Q: What is the target, and where does the binder meet it?

A: It is an EfeO-type cupredoxin-like domain-containing protein from Lactobacillus. The binder, a 69-residue minibinder, sets its second and fourth helices against a site made mostly of loops. All structures and outcomes here are computed predictions, not laboratory measurements.

Q: The target sequence is: MFFSNKQKQTIVVDKGYEPSEIHFKQGKPAEITFKVKTDNACLREVDFKSLDQKMDLFAPGKHQIAIPTDQKGEIPFVCGMDMFHGKIVVD

The starting binder is: SIIRRVRNAKTSDEAYDVMKVFKPRWKSFSRRDKRALARLLRRKAKGAPKGERETYEFLAMFVEKKLAQ

Predicted starting complex, target first:
């Protein structure tokens, strides 16, 4: 049995994303969990366009996504209407 | 028409789905139509159940912000 050294961040989705800027270290596994606190449909979808991944935050279950950390840079994410923005910084 | 489809939406989820189809074609609609759409969404927000009001308000804000171009 081995303990994971995975970097984890919870993002609360209510009036936008909190936090909206997340920092992960390069070279270590990373995961984001979205906790939905709103029924505002404009926050239903999260789109990680650079990863070609979309999430439906109103679907049942956990809303988790693994974040690639092999390259330094920024990974933006947006809501379905491009009104709420966030970013992940890998450094 | 986008206005007719939004008017006929029975829930804020339906209105959101209509608006997502509309979004890529935003530039093809006149300022008059965009203003009418924003007013319609604001009216729907006022008459909406509590759980739907914020969605309609945010859709209206989306349209209102895009009118500034």
């Amino acid at each position: 049995m081995f303990f994971s050294n995975k970097q984890k961040q919870t993002i609360v989705v209510d009036k936008g994303y909190e936090p909206s800027e997340i920092h992960f270290k390069q070279g270590k596994p990373a995961e984001i969990t979205f906790k939905v606190k709103t029924d505002n449909a404009c926050l239903r979808e999260v789109d990680f366009k650079s990863l070609d991944q979309k999430m439906d935050l109103f679907a049942p279950g956990k809303h988790q996504i693994a974040i690639p950390t092999d390259q330094k840079g920024e990974i933006p994410f947006v809501c379905g209407m491009d009104m709420f923005h966030g970013k992940i910084v890998v450094d | 028409s986008i206005i007719r489809r939004v008017r006929n939406a029975k829930t804020s989820d339906e209105a959101y789905d209509v608006m997502k189809v509309f979004k890529p074609r935003w530039k093809s609609f006149s300022r008059r139509d965009k203003r009418a759409l924003a007013r319609l969404l604001r009216r729907k927000a006022k008459g909406a159940p509590k759980g739907e009001r914020e969605t309609y308000e945010f859709l209206a804000m989306f349209v209102e912000k895009k009118l500034a171009q």

Which residues touch at the outset?

A: The target offers a nonpolar patch of Ala41, Cys42, Met81, Met83 and Phe84, along with polar Asn40 and charged Lys15, Arg44 and Glu45. Each design is built on, and compared with, the best so far, called the incumbent.

Q: What happens with the binder mutations Lys23Pro and Phe58Leu?

A: The pair is predicted to be harmful. Lys23, in helix 2, originally rests on the target's Met81, and Phe58, in helix 4, on its Cys42 and Phe84. The mutant has no reliable placement. Proline may disrupt the helix, but the two effects cannot be separated.

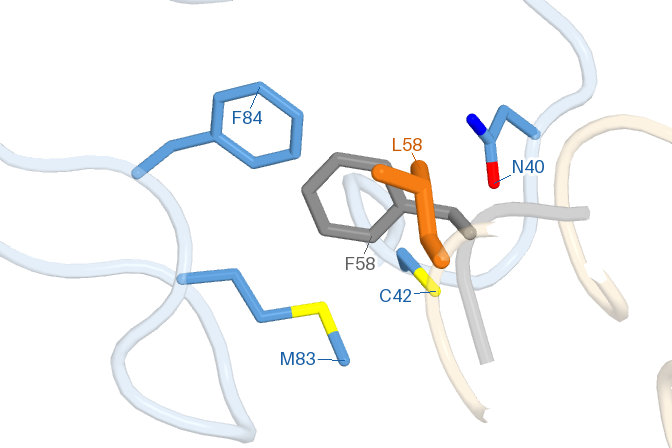
Phe58Leu near the target's Asn40, Cys42, Met83 and Phe84, with the old side chain gray, the new one orange and target residues blue. Each close-up shows one of several predicted models, with close polar atoms joined by dashes; the discussion ignores those that don't recur across predictions.

Q: And Phe58His alone?

A: It is predicted to be harmless, with no real gain, so the incumbent stays. Histidine keeps the packing on the target's Cys42 and Phe84 and adds a hydrogen bond to Asn40. That bond may just offset the loss of a more hydrophobic ring.

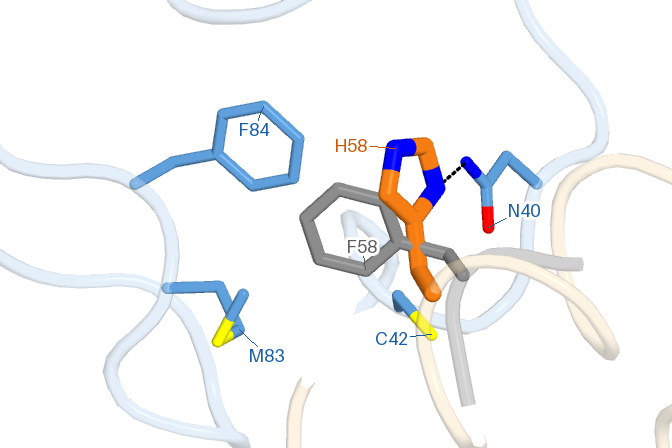
Phe58His with the target's Asn40, Cys42, Met83 and Phe84.

Q: How about Met19Ile with Leu59Phe?

A: This design is predicted to bind more weakly. In the incumbent, Met19 of helix 2 grazes the target's Met81, and Leu59 of helix 4 lies against Cys42. Branching or added bulk could upset the fit, but the mutant's position is too uncertain to tell.

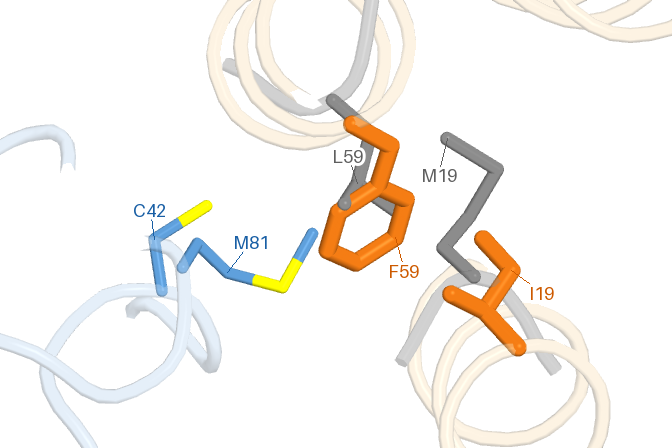
Met19Ile and Leu59Phe beside the target's Cys42 and Met81.

Q: What does Lys20Tyr do?

A: The mutation is predicted to be helpful, and this design becomes the incumbent. Lysine, in helix 2, forms a salt bridge with the target's Glu45 and touches Met81. Tyrosine instead hydrogen-bonds to the target's Glu45 and Lys54 while packing on Glu45, Gly80 and Met81. A ring with a polar tip seems to suit this boundary between nonpolar and charged surface.

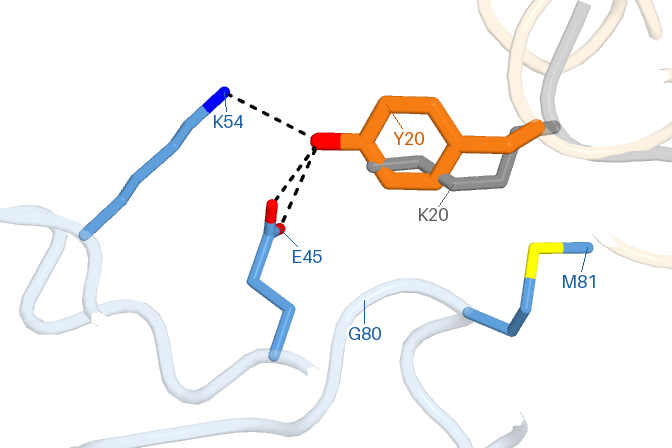
Lys20Tyr among the target's Glu45, Lys54, Gly80 and Met81.

Q: What about Tyr20Phe?

A: Weaker binding is predicted. The ring still covers the target's Gly80 and Met81, but the hydrogen bonds to Glu45 and Lys54 disappear, as does the packing on Glu45. Since only the hydroxyl is removed, it appears to be an important part of tyrosine's advantage.

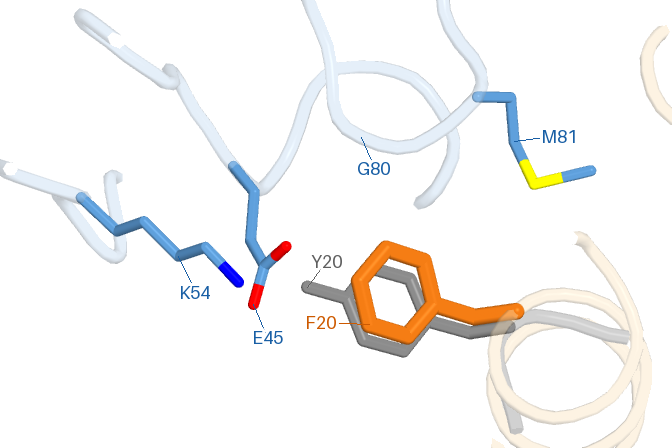
Tyr20Phe with the target's Glu45, Lys54, Gly80 and Met81.

Q: And Tyr16Phe together with Tyr20Leu?

A: The combination is predicted to be very harmful. Tyr16, in helix 2, normally lies across the target's Ala41, Cys42, Arg44 and Met81, and Tyr20 bonds to Glu45 and Lys54. No dependable arrangement emerges for the mutant. Leucine cannot make those hydrogen bonds, which probably matters, though the share due to Tyr16Phe is unknown.

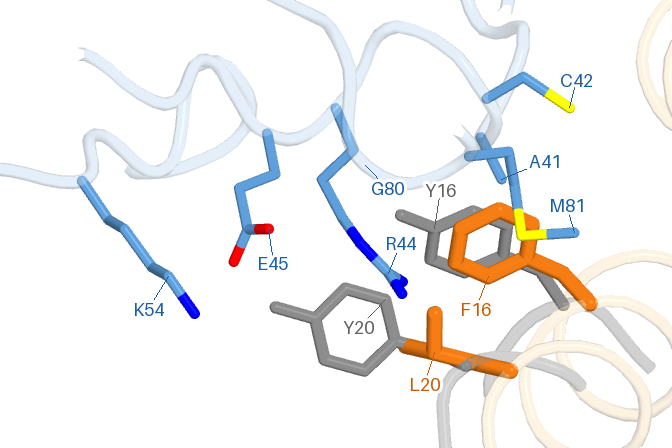
Tyr16Phe and Tyr20Leu near the target's Ala41, Cys42, Arg44, Glu45, Lys54 and Met81.

Q: How do Asp13Met and Trp26Glu fare?

A: This design is predicted to bind more tightly, and both mutations carry forward. In helix 2, Asp13's salt bridge to the target's Arg44 gives way to methionine packing on Ala41, Arg44 and the target's own Phe58. The binder's Tyr16 loses touch with Arg44, and its Met19 with Met81. Loop position 26 makes no lasting target contact either way. The new nonpolar packing is a plausible cause, but neither mutation is tested alone.

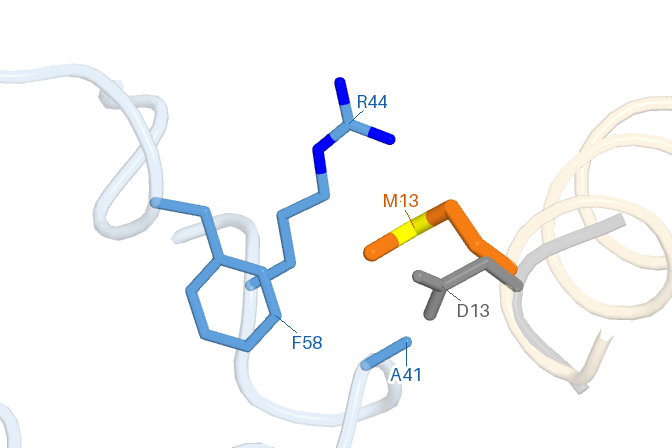
Asp13Met beside the target's Ala41, Arg44 and Phe58.

Q: What does the binder's Phe58Leu do by itself in this incumbent?

A: It is predicted to be harmful. Leucine touches the target's Cys42 and Phe84 just as phenylalanine does, so the contacts offer no clear explanation. It may cover less surface while adding no polar interaction in return.

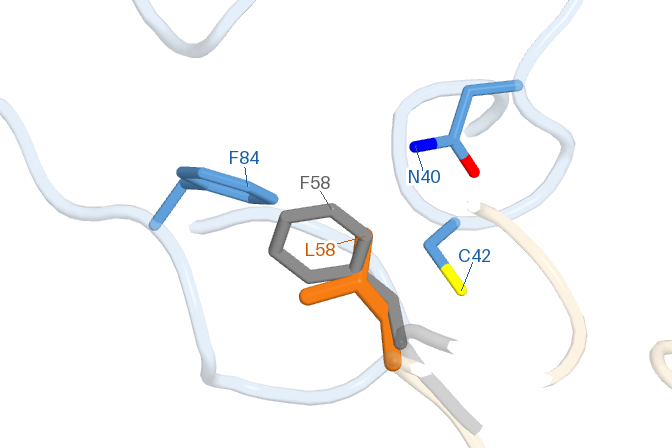
Phe58Leu with the target's Asn40, Cys42 and Phe84.

Q: And Met13Ile with Lys23Glu?

A: Much weaker binding is predicted. Isoleucine only brushes the target's Ala41 and Arg44 and misses its Phe58, all of which methionine packs against. Glutamate still touches the target's Met81 but loses Lys23's hydrogen bond to the Gly80 backbone, presumably because a carboxylate cannot donate to a carbonyl. Either loss could be responsible.

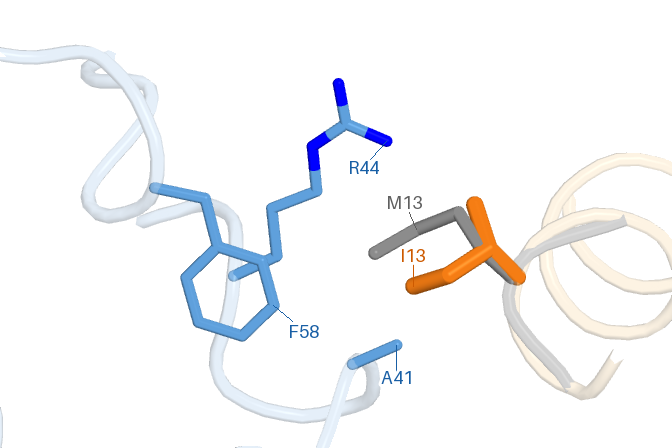
Met13Ile near the target's Ala41, Arg44 and Phe58.

Q: What comes of Tyr16Trp?

A: The design is predicted to bind more weakly. Tryptophan keeps tyrosine's packing on the target's Ala41, Cys42 and Met81 and adds a hydrogen bond to the Ala41 backbone, while the binder's Thr55 gains packing on Ala41. These contacts do not explain the decline; more contact need not mean a better fit.

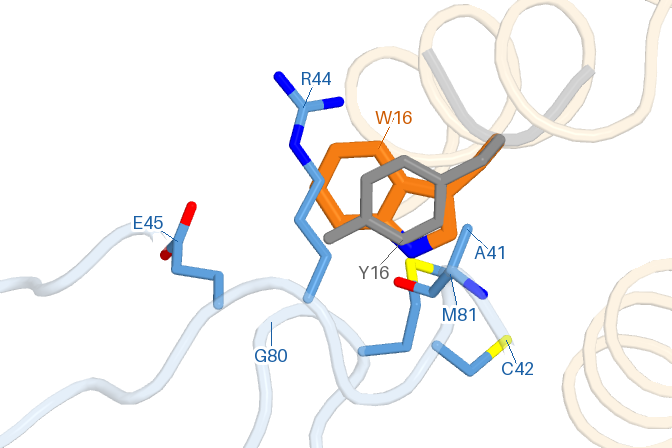
Tyr16Trp with the target's Ala41, Cys42, Arg44 and Met81.

Q: What about Phe58Thr in the binder?

A: It is predicted to bind much more tightly and takes over as the incumbent. Threonine retains the packing on the target's Cys42 and Phe84, adds Met83 and hydrogen-bonds to Asn40, while the binder's Met61 leaves Met83. Histidine also bonds to Asn40 without any gain, so the benefit may come from combining that bond with a compact shape that fits against Met83.

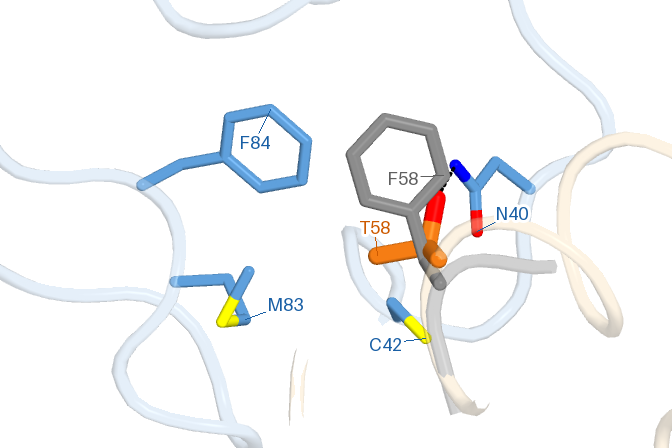
Phe58Thr among the target's Asn40, Cys42, Met83 and Phe84.

Q: And Thr55Asn?

A: This mutation is predicted to be very harmful. Thr55, in helix 4, hydrogen-bonds to the backbone of the target's Ala41, whereas asparagine merely rests against that residue. The binder's Glu54 also loses its packing on Asn40, although Met61 regains Met83. Polarity alone seems insufficient; the bond probably depends on threonine's short reach.

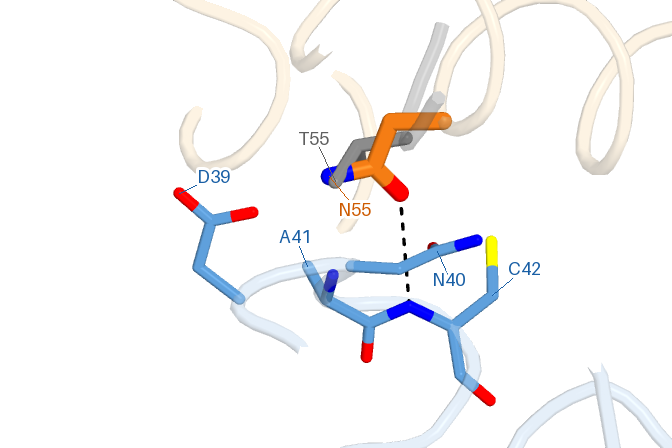
Thr55Asn beside the target's Asp39, Asn40, Ala41 and Cys42.

Q: How does Met19Gln turn out?

A: Far weaker binding is predicted. Glutamine packs on the target's Met81, which methionine hardly reaches, but the binder's Tyr20 loses its packing on Glu45 and Gly80, and Lys23 its packing on Met81. Methionine may serve mainly to keep these neighbors in position.

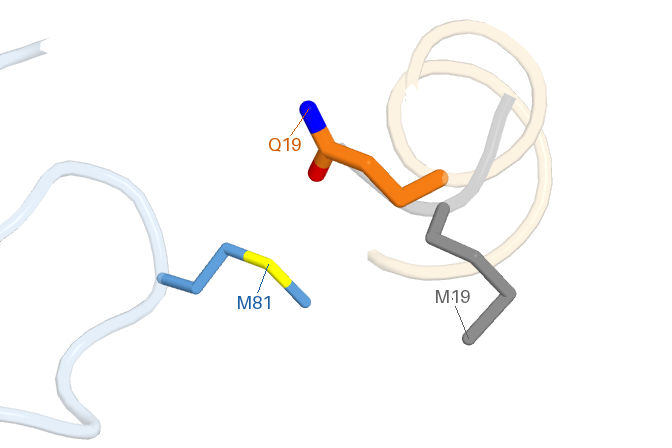
Met19Gln next to the target's Met81.

Q: What does Tyr20Trp do?

A: It is predicted to be strongly harmful. In this incumbent, tyrosine hydrogen-bonds to the target's Glu45 and packs on Glu45 and Gly80. Tryptophan gives all that up and touches only Met81. As with phenylalanine, a ring lacking the hydroxyl seems a poor substitute.

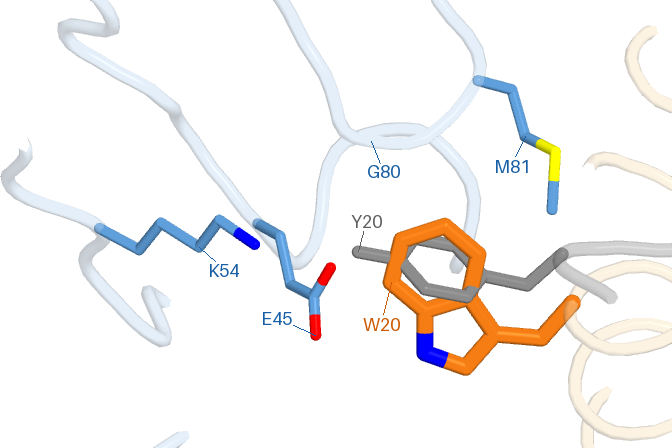
Tyr20Trp with the target's Glu45, Lys54, Gly80 and Met81.

Q: And Tyr16Met?

A: This design is predicted to bind more weakly. Methionine keeps the contacts with the target's Ala41, Cys42 and Met81. However, the binder's Met13 comes away from the target's Ala41 and Phe58, and Tyr20 trades packing on Glu45 for Met81. Since tryptophan also falls short, tyrosine's particular shape may be what seats helix 2.

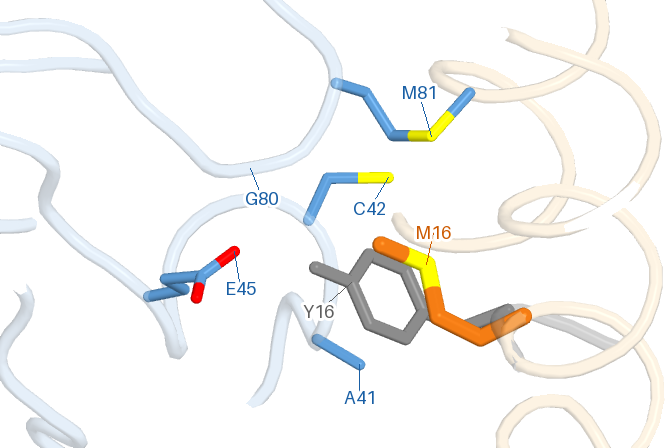
Tyr16Met near the target's Ala41, Cys42, Glu45 and Met81.

Q: What is the effect of Phe62Leu?

A: The prediction is that it is harmful. Both side chains, in helix 4, touch the target's Met81 and Met83. The binder's Leu59 loses Met81, while Tyr20 picks up Met81 and Met61 picks up Met83. Methionines often pack well against aromatic faces, which may explain the preference for phenylalanine.

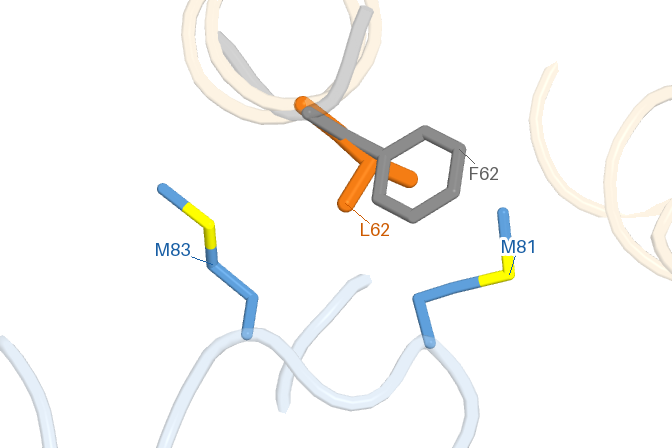
Phe62Leu against the target's Met81 and Met83.

Q: And Thr55Leu?

A: Binding is predicted to be much weaker, and the complex has no trustworthy arrangement. Leucine is larger and has no hydroxyl to offer the backbone of the target's Ala41. Together with the asparagine result, this suggests that threonine's hydrogen bond is an anchor.

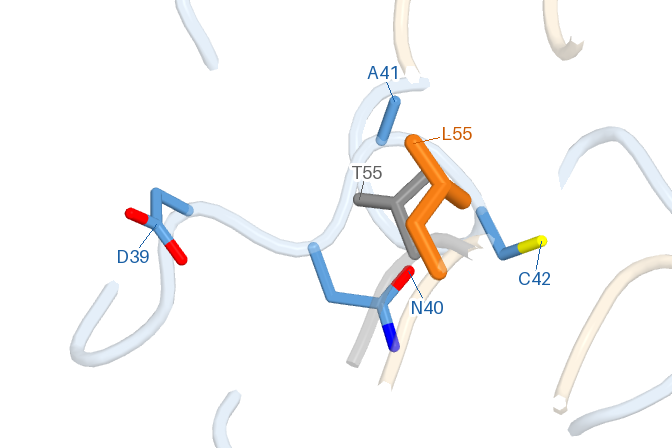
Thr55Leu with the target's Asp39, Asn40, Ala41 and Cys42.

Q: Which design is best overall?

A: The one carrying Asp13Met, Lys20Tyr, Trp26Glu and Phe58Thr. It is predicted to bind much more tightly than the starting binder, with a confidently modelled interface.

Its sequence is: SIIRRVRNAKTSMEAYDVMYVFKPREKSFSRRDKRALARLLRRKAKGAPKGERETYETLAMFVEKKLAQ

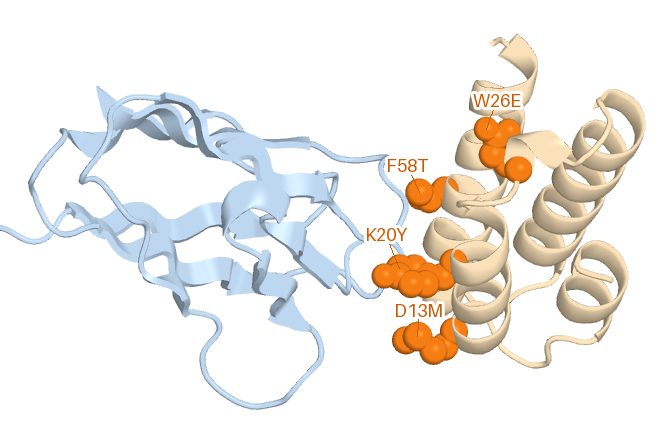
The final complex, with the target pale blue, the binder pale orange and side chains that differ from the start as orange spheres.

Q: What does this target want from a binder?

A: The predictions favor nonpolar packing bordered by well-placed hydrogen bonds. On binder helix 2, they favor Tyr16 over the target's Ala41, Cys42 and Met81, Tyr20 with its hydroxyl at Glu45, and Met19 in support. Long, flexible Met13 reaches the target's Ala41 and Phe58, and Lys23 donates to the Gly80 backbone, though the evidence for these two comes only from paired mutations.

On binder helix 4, they favor small hydroxyl-bearing side chains in Thr55, for the target's Ala41 backbone, and Thr58, for Asn40 and the adjacent nonpolar patch. Aromatic Phe62 covers the target's Met81 and Met83, with Leu59 alongside on Cys42 and Met81. The binder's Glu54 forms a salt bridge with the target's Lys15, but its importance is untested.

The predictions argue against removing the hydroxyl at binder position 20 or 55, placing tryptophan at 16 or 20, methionine at 16 or glutamine at 19, and using leucine at 58 or 62.